Designing a minibinder against thioredoxin

Target, thioredoxin: MTKIEVLGTGCAKCKRLFANTEQAIKELNITVDLVKIETLDQIAERGVMMTPALIINDEIVAEGRVPDVKEIKALLSE

Starting binder: SLEDLMKFKDLARRFKIIVRKEMKENAGNPEVMKKYRKILSLADQVIATDDEDEARRLMVEILKIHLEIQAILN

A model of the two together, with the target as the first chain:
């Protein structure tokens, strides 16, 4: 099962990334393990230097930016 | 674990590279420059320590300061 972590402290960009990720999951009609990671301790543990960040199956696929729904769908289809 | 300690040291080295680049771009902002210099100091401490818990605490502080800079710069 695909594991997706959305990293951020609740800022506007963080909320946008989560919404785009949810939409991508919905459009692909897939079942995933989607989790928000919101504490600085947990974010640092993942080795992220900027937020928001998107991690798919333990790989950082976006950092410091908000990929659109199309890009996230492509990342999940790999 | 030793693996986690080495990952924190690697992250600290990567932060130094990014921060030096950002400092060149923002040299005219004294408040931000003070914060960048603090990050460089903390990163050196992460690289120097053999204590994973200390490295973790320092990396959290580095990330916090970097996010404060981003909030100032928008």
């Amino acid at each position: 099962m695909t594991k997706i972590e959305v990293l951020g402290t609740g800022c506007a960009k963080c909320k946008r990334l989560f919404a785009n990720t949810e939409q991508a999951i919905k459009e692909l009609n897939i079942t995933v393990d989607l989790v928000k990671i919101e504490t600085l301790d947990q974010i640092a543990e993942r080795g992220v230097m900027m937020t928001p960040a998107l991690i798919i199956n333990d790989e950082i696929v976006a950092e410091g930016r908000v990929p659109d729904v199309k890009e996230i769908k492509a990342l999940l289809s790999e | 674990s030793l693996e986690d300690l080495m990952k924190f040291k690697d992250l600290a080295r990567r932060f130094k590279i990014i921060v030096r680049k950002e400092m060149k771009e923002n040299a005219g902002n004294p408040e931000v420059m003070k914060k960048y210099r603090k990050i460089l100091s903390l990163a050196d401490q992460v690289i120097a320590t053999d204590d994973e818990d200390e490295a973790r605490r320092l990396m959290v502080e580095i990330l916090k300061i970097h996010l404060e800079i981003q909030a100032i710069l928008n």

Every structure described here, and every gain or loss in binding, is a computational estimate rather than a measurement.

1. Q: The starting binder is the first reference, the best design so far. Its R14, in helix 1, lies against target M49. What does R14L do? A: It is expected to hurt binding, and R14 stays. The variant has no reliable pose, so contacts cannot explain the result. Leucine is hydrophobic enough to suit methionine, which suggests that arginine's reach or charge matters here.

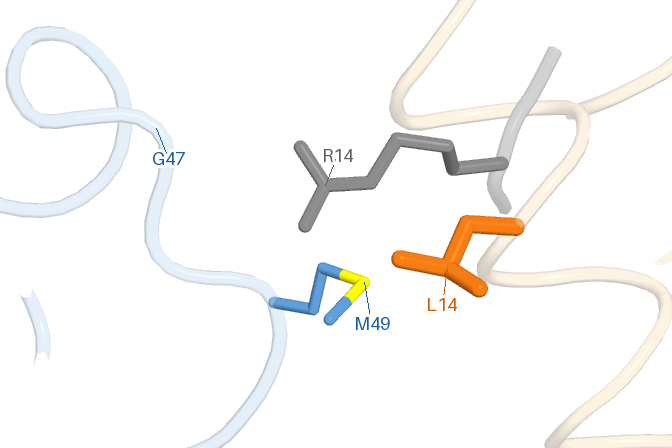
R14L beside target G47 and M49, with the old side chain gray, the new one orange and the target's residues blue. Each close-up shows one of several predicted models, with close polar atoms joined by dashes; the text follows the consensus of the predictions, so the two can differ.

2. Q: Binder L67, in helix 3, only grazes target L40 and T51. How does L67H fare? A: The variant is predicted to bind more weakly and is set aside. Its placement on the target is uncertain, but a polar ring may be a poor substitute for leucine near the hydrophobic target L40.

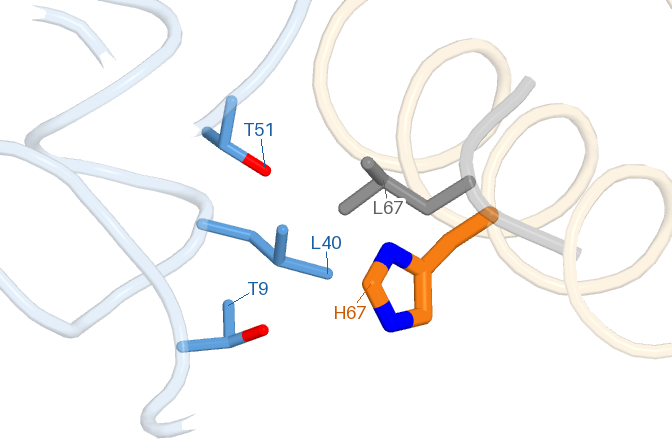
L67H with target T9, L40 and T51.

3. Q: Binder I18, in helix 1, rests on target M49, while binder Q70, in helix 3, brushes target M50. What happens with I18T and Q70R together? A: The variant is predicted to bind far more tightly and becomes the reference. T18 still meets target M49, although binder L11 loses that contact. R70 lies against target M50 and hydrogen-bonds to the backbone of target G64, despite sitting near the like charge of target K13. Arginine's long stem and polar tip plausibly suit these loops, but neither edit can be credited alone.

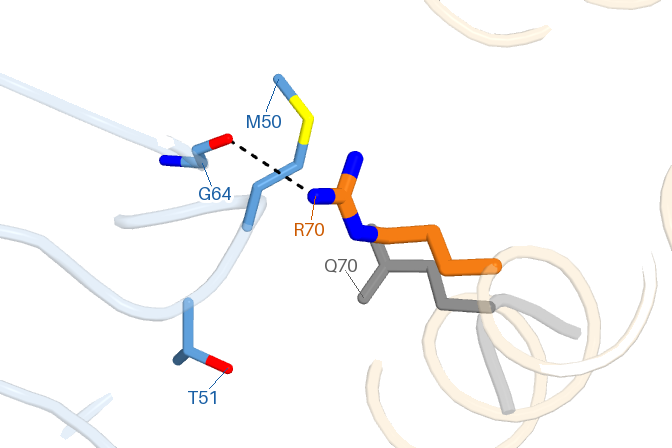
Q70R with target M50, T51 and G64.

4. Q: Binder V60, in helix 3, sits against L40 and D41 on a target helix. What is the effect of V60K? A: It is predicted to impair binding severely, so V60 stays. Lysine keeps those contacts and adds a salt bridge to target D41, yet packing is lost between binder R56 and target E45, and between binder L63 and target M49. The longer side chain may unsettle its neighbours at a cost the salt bridge cannot repay.

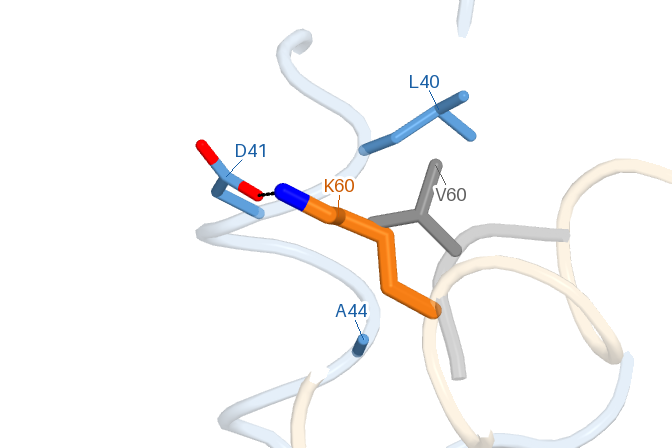
V60K with target L40, D41 and A44.

5. Q: Binder K64, in helix 3, leans on target L40. What comes of K64A? A: The edit is expected to help binding and joins the reference. Alanine hardly reaches target L40, and binder R70 is no longer close to target K13. Removing a charged group from beside a hydrophobic residue may be the benefit. Reduced repulsion could contribute too, although the same charges also separate in the unsuccessful V60K variant.

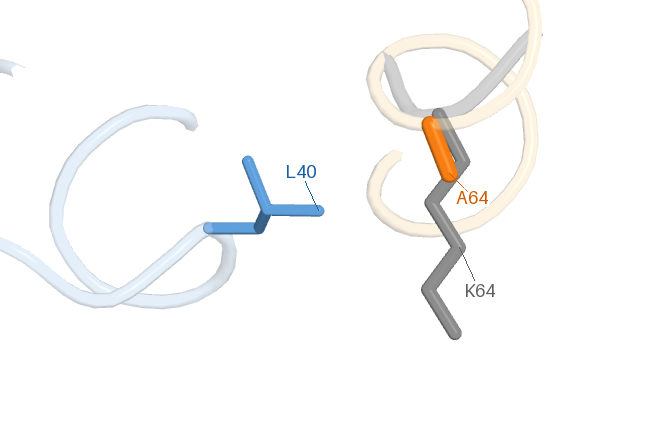
K64A beside target L40.

6. Q: Binder L11, in helix 1, nestles against target A44 and G47. How does L11M compare? A: The variant is predicted to bind much more weakly, and L11 stays. Methionine keeps target G47 but loses A44. Binder F8 also leaves target A44, binder R14 loses its hydrogen bond to the target G47 backbone, and binder R56 stops packing against target D41. Leucine's branched shape probably seats this helix in a way that hydrophobicity alone does not.

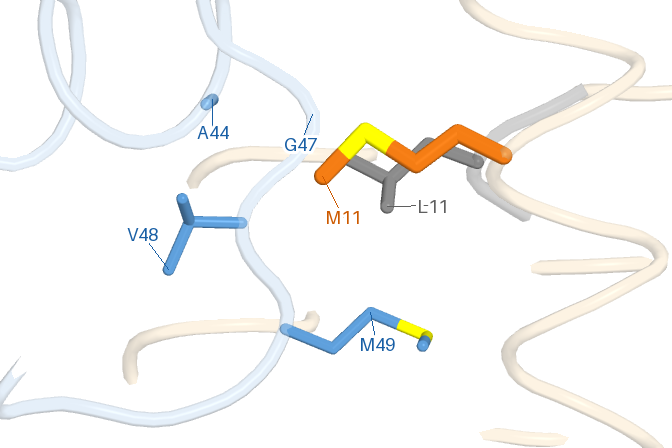
L11M with target A44, G47, V48 and M49.

7. Q: In the current reference, binder R70 hydrogen-bonds to the backbone of target T51. What does R70V do? A: It is expected to hurt binding greatly, so R70 is kept. Valine makes no lasting target contact. Binder L11 shifts from target A44 to M49, and binder R56 loses its packing and salt bridge with target D41. A short, nonpolar side chain cannot supply the hydrogen bond, which may help hold the whole binder in position.

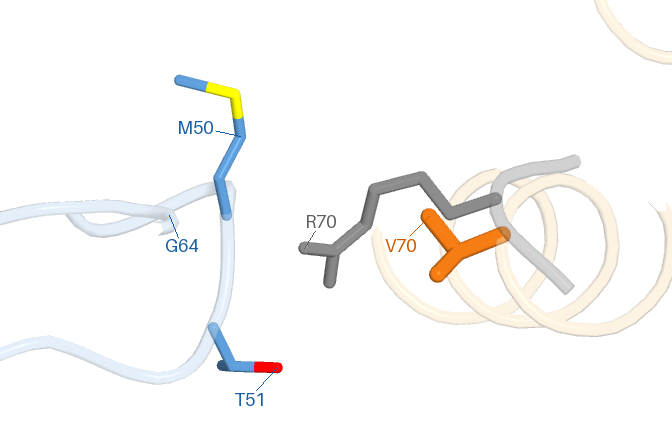
R70V with target M50, T51 and G64.

8. Q: Binder L67 makes only glancing contact with target T9, L40 and T51. What follows from L67D? A: The edit is predicted to impair binding sharply and is dropped. Aspartate still skims target L40 and T51, so the contacts explain little. Taken with L67H, the result suggests that polar groups pay a price here for being partly shielded from water.

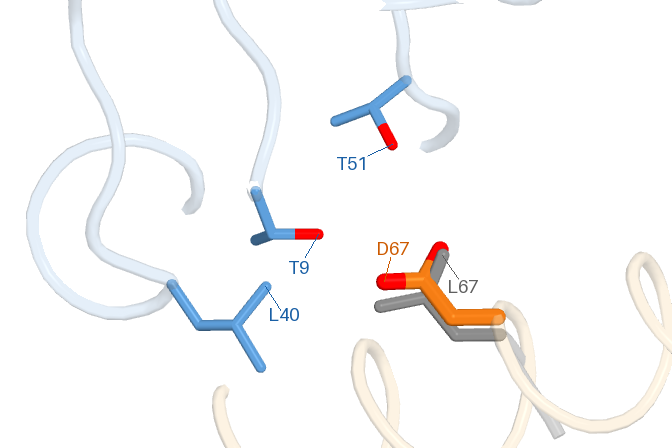
L67D with target T9, L40 and T51.

9. Q: Binder A64 lightly touches target L40, and binder R70 bonds to the target T51 backbone. How do A64L and R70F fare together? A: The variant is predicted to bind far more weakly, and neither edit is kept. L64 presses on target L40 and F70 on target M50, but the hydrogen bond is gone. Binder F8 and L11 both leave target A44, and binder R56 loses its salt bridge to target D41. Losing arginine is a plausible cause, given R70V, but the share of A64L is unknown.

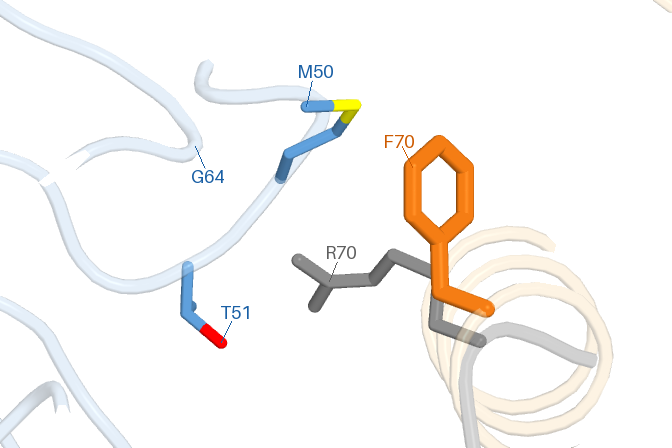
R70F with target M50, T51 and G64.

10. Q: Binder L11 sits against target A44 and G47, where a target helix gives way to a loop. What about L11F? A: It is expected to hurt binding badly, and the reference stands. No dependable pose emerges. Alanine and glycine leave the target backbone close to the surface, so there may be little room for a rigid aromatic ring.

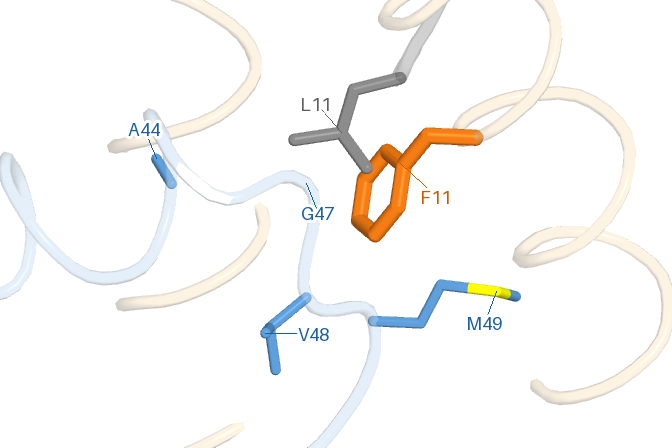
L11F with target A44, G47, V48 and M49.

11. Q: Binder V60 contacts target L40 and D41. One turn along helix 3, binder L63 contacts target L40, I43, A44 and M49. What do V60H and L63F do together? A: They are predicted to impair binding greatly, and both are discarded. The variant cannot be placed with confidence. The rings may crowd a closely fitted surface, though their effects cannot be separated.

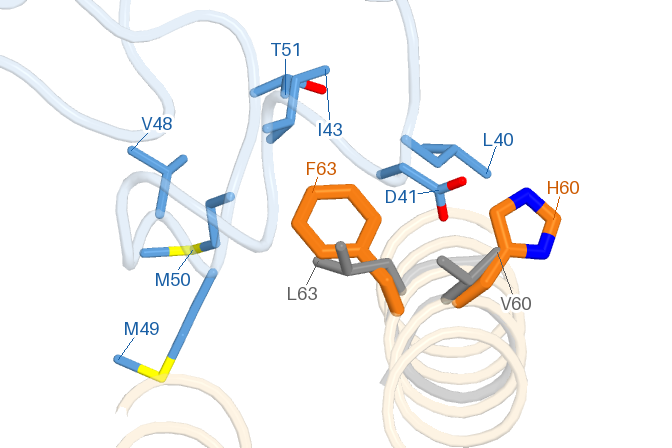
V60H and L63F with target L40, D41, I43, V48, M49, M50 and T51.

12. Q: Binder L63 lies on the patch formed by target L40, I43, A44 and M49. How does L63R fare? A: The variant is predicted to bind much more weakly, so L63 stays. There is no trustworthy pose to inspect, but these target side chains are all nonpolar and would probably leave a buried charge without a partner.

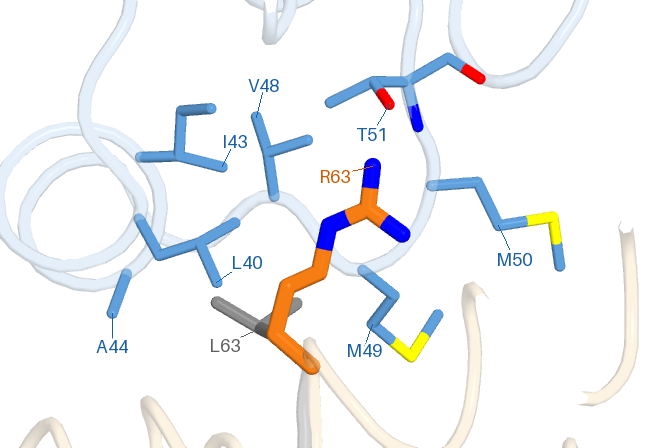
L63R, with the variant laid onto the reference's pose, among target residues including L40, I43, A44 and M49.

13. Q: Binder V60 rests on target L40 and D41, and binder R70 reaches the target T51 backbone. What results from V60M with R70L? A: The pair is expected to hurt binding severely and is not carried forward. The binding arrangement is unresolved. Leucine cannot replace arginine's hydrogen bond, and methionine may be too long for its site; either or both could be responsible.

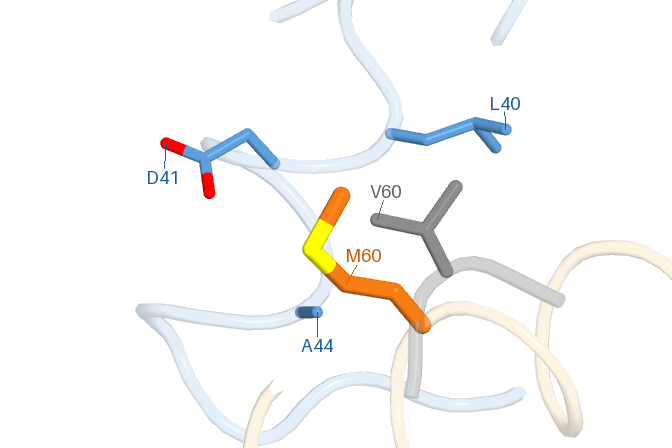
V60M with target L40, D41 and A44.

14. Q: Binder V60 again starts against target L40 and D41, with binder R70 bonded to target T51. What do V60R and R70S do? A: This variant is predicted to bind far more weakly, leaving the reference unchanged. It has no convincing pose. Arginine could in principle pair with target D41, but V60K suggests that such a pairing is not enough, and serine is probably too short to reach the target backbone. Neither edit is isolated here.

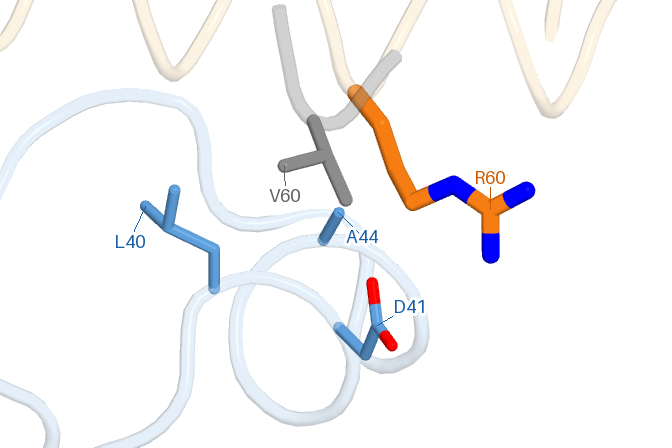
V60R with target L40, D41 and A44.

15. Q: Binder D4, near the start of helix 1, has no persistent contact with the target. What is the effect of D4M? A: It is predicted to improve binding, and the variant becomes the reference. M4 lies against target E45. Methionine can cover the nonpolar stem of glutamate, and removing aspartate may also ease repulsion from this acidic part of the target.

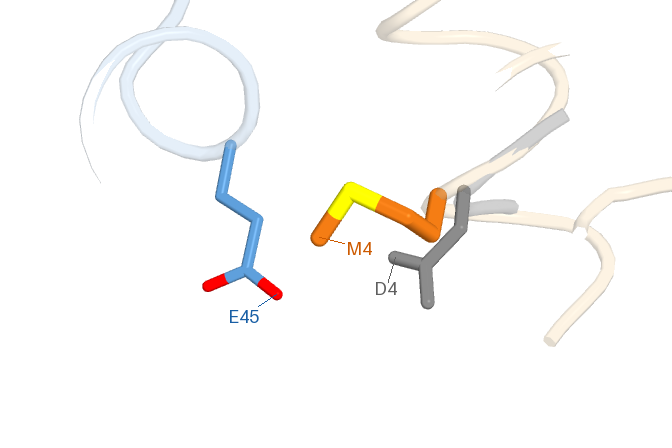
D4M beside target E45.

16. Q: Binder L11 still meets target A44 and G47 in the new reference. What does L11H do? A: It is expected to hurt binding greatly, and L11 stays. Histidine hydrogen-bonds to the target G47 backbone and to target E63, and touches target M49. Binder F8 trades target A44 and E45 for G47, binder A12 gains target M49, and binder F15 gains target M50, while binder M4 loses target E45. Helix 1 appears to slide into a less favorable position, despite its new hydrogen bonds.

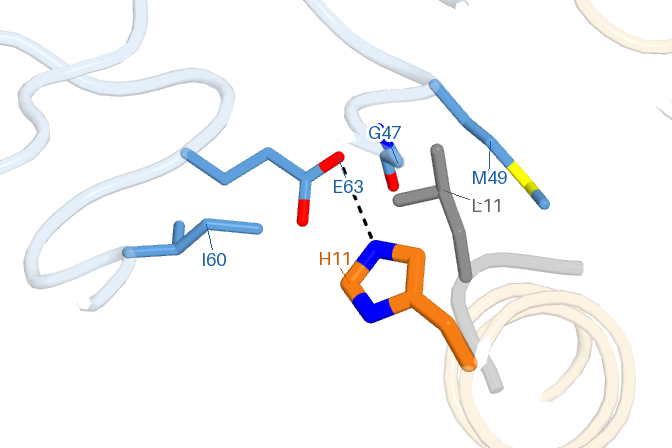
L11H, with the old binder laid onto the new pose, beside target G47, M49, I60 and E63.

17. Q: Binder L63 now sits against target L40, A44 and M49. How does L63Y compare? A: The variant is predicted to bind much more weakly and is set aside. Tyrosine keeps those contacts, adds target I43 and V48, and hydrogen-bonds to the V48 backbone, so the contacts do not explain the loss. Fitting in a larger ring and burying its hydroxyl may cost more than the new interactions return.

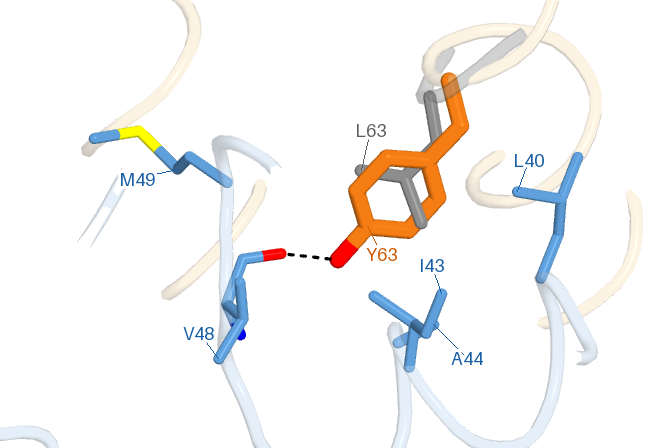
L63Y with target L40, I43, A44, V48 and M49.

The best design is variant 15, which carries D4M, I18T, K64A and Q70R and is predicted to bind far more tightly than the starting binder.

Final binder: SLEMLMKFKDLARRFKITVRKEMKENAGNPEVMKKYRKILSLADQVIATDDEDEARRLMVEILAIHLEIRAILN

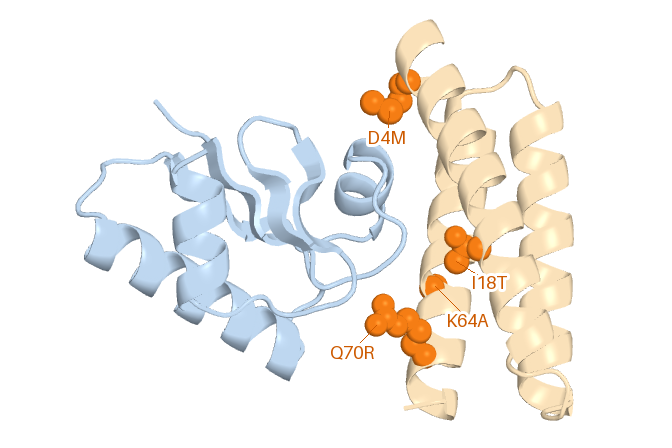
The final complex, with the target pale blue, the binder pale orange and the side chains changed by D4M, I18T, K64A and Q70R as orange spheres.

The predictions favor a binder that covers the target's helical residues L40, D41, A44 and E45 and the adjoining loop from G47 to T51. At the centre they favor branched aliphatic side chains: binder L11 on target A44 and G47, binder V60 on target L40 and D41, and binder L63 on target L40, A44 and M49. In the final model, binder F15 and T18 also cover target M49, binder F8 covers target A44 and E45, and binder H66 meets target M50, although no variant tests these individually.

Around that centre, the predictions favor arginine at binder positions 14 and 70. R14 bonds to the target G47 backbone and pairs with E63 on a target strand, while R70 bonds to the target T51 backbone. The unedited binder residues K7 and R56 add, respectively, a hydrogen bond to the target E45 backbone and salt bridges to target D41 and E45. At the edges, the preferred binder residues are methionine at 4, alanine rather than lysine at 64, and leucine at 67.

The predictions argue against rings or longer side chains at binder positions 11, 60 and 63, against polar groups at 67, and against replacing either arginine at 14 or 70 with a nonpolar residue. They favor preserving the fit of the central side chains over adding a salt bridge or hydrogen bond there.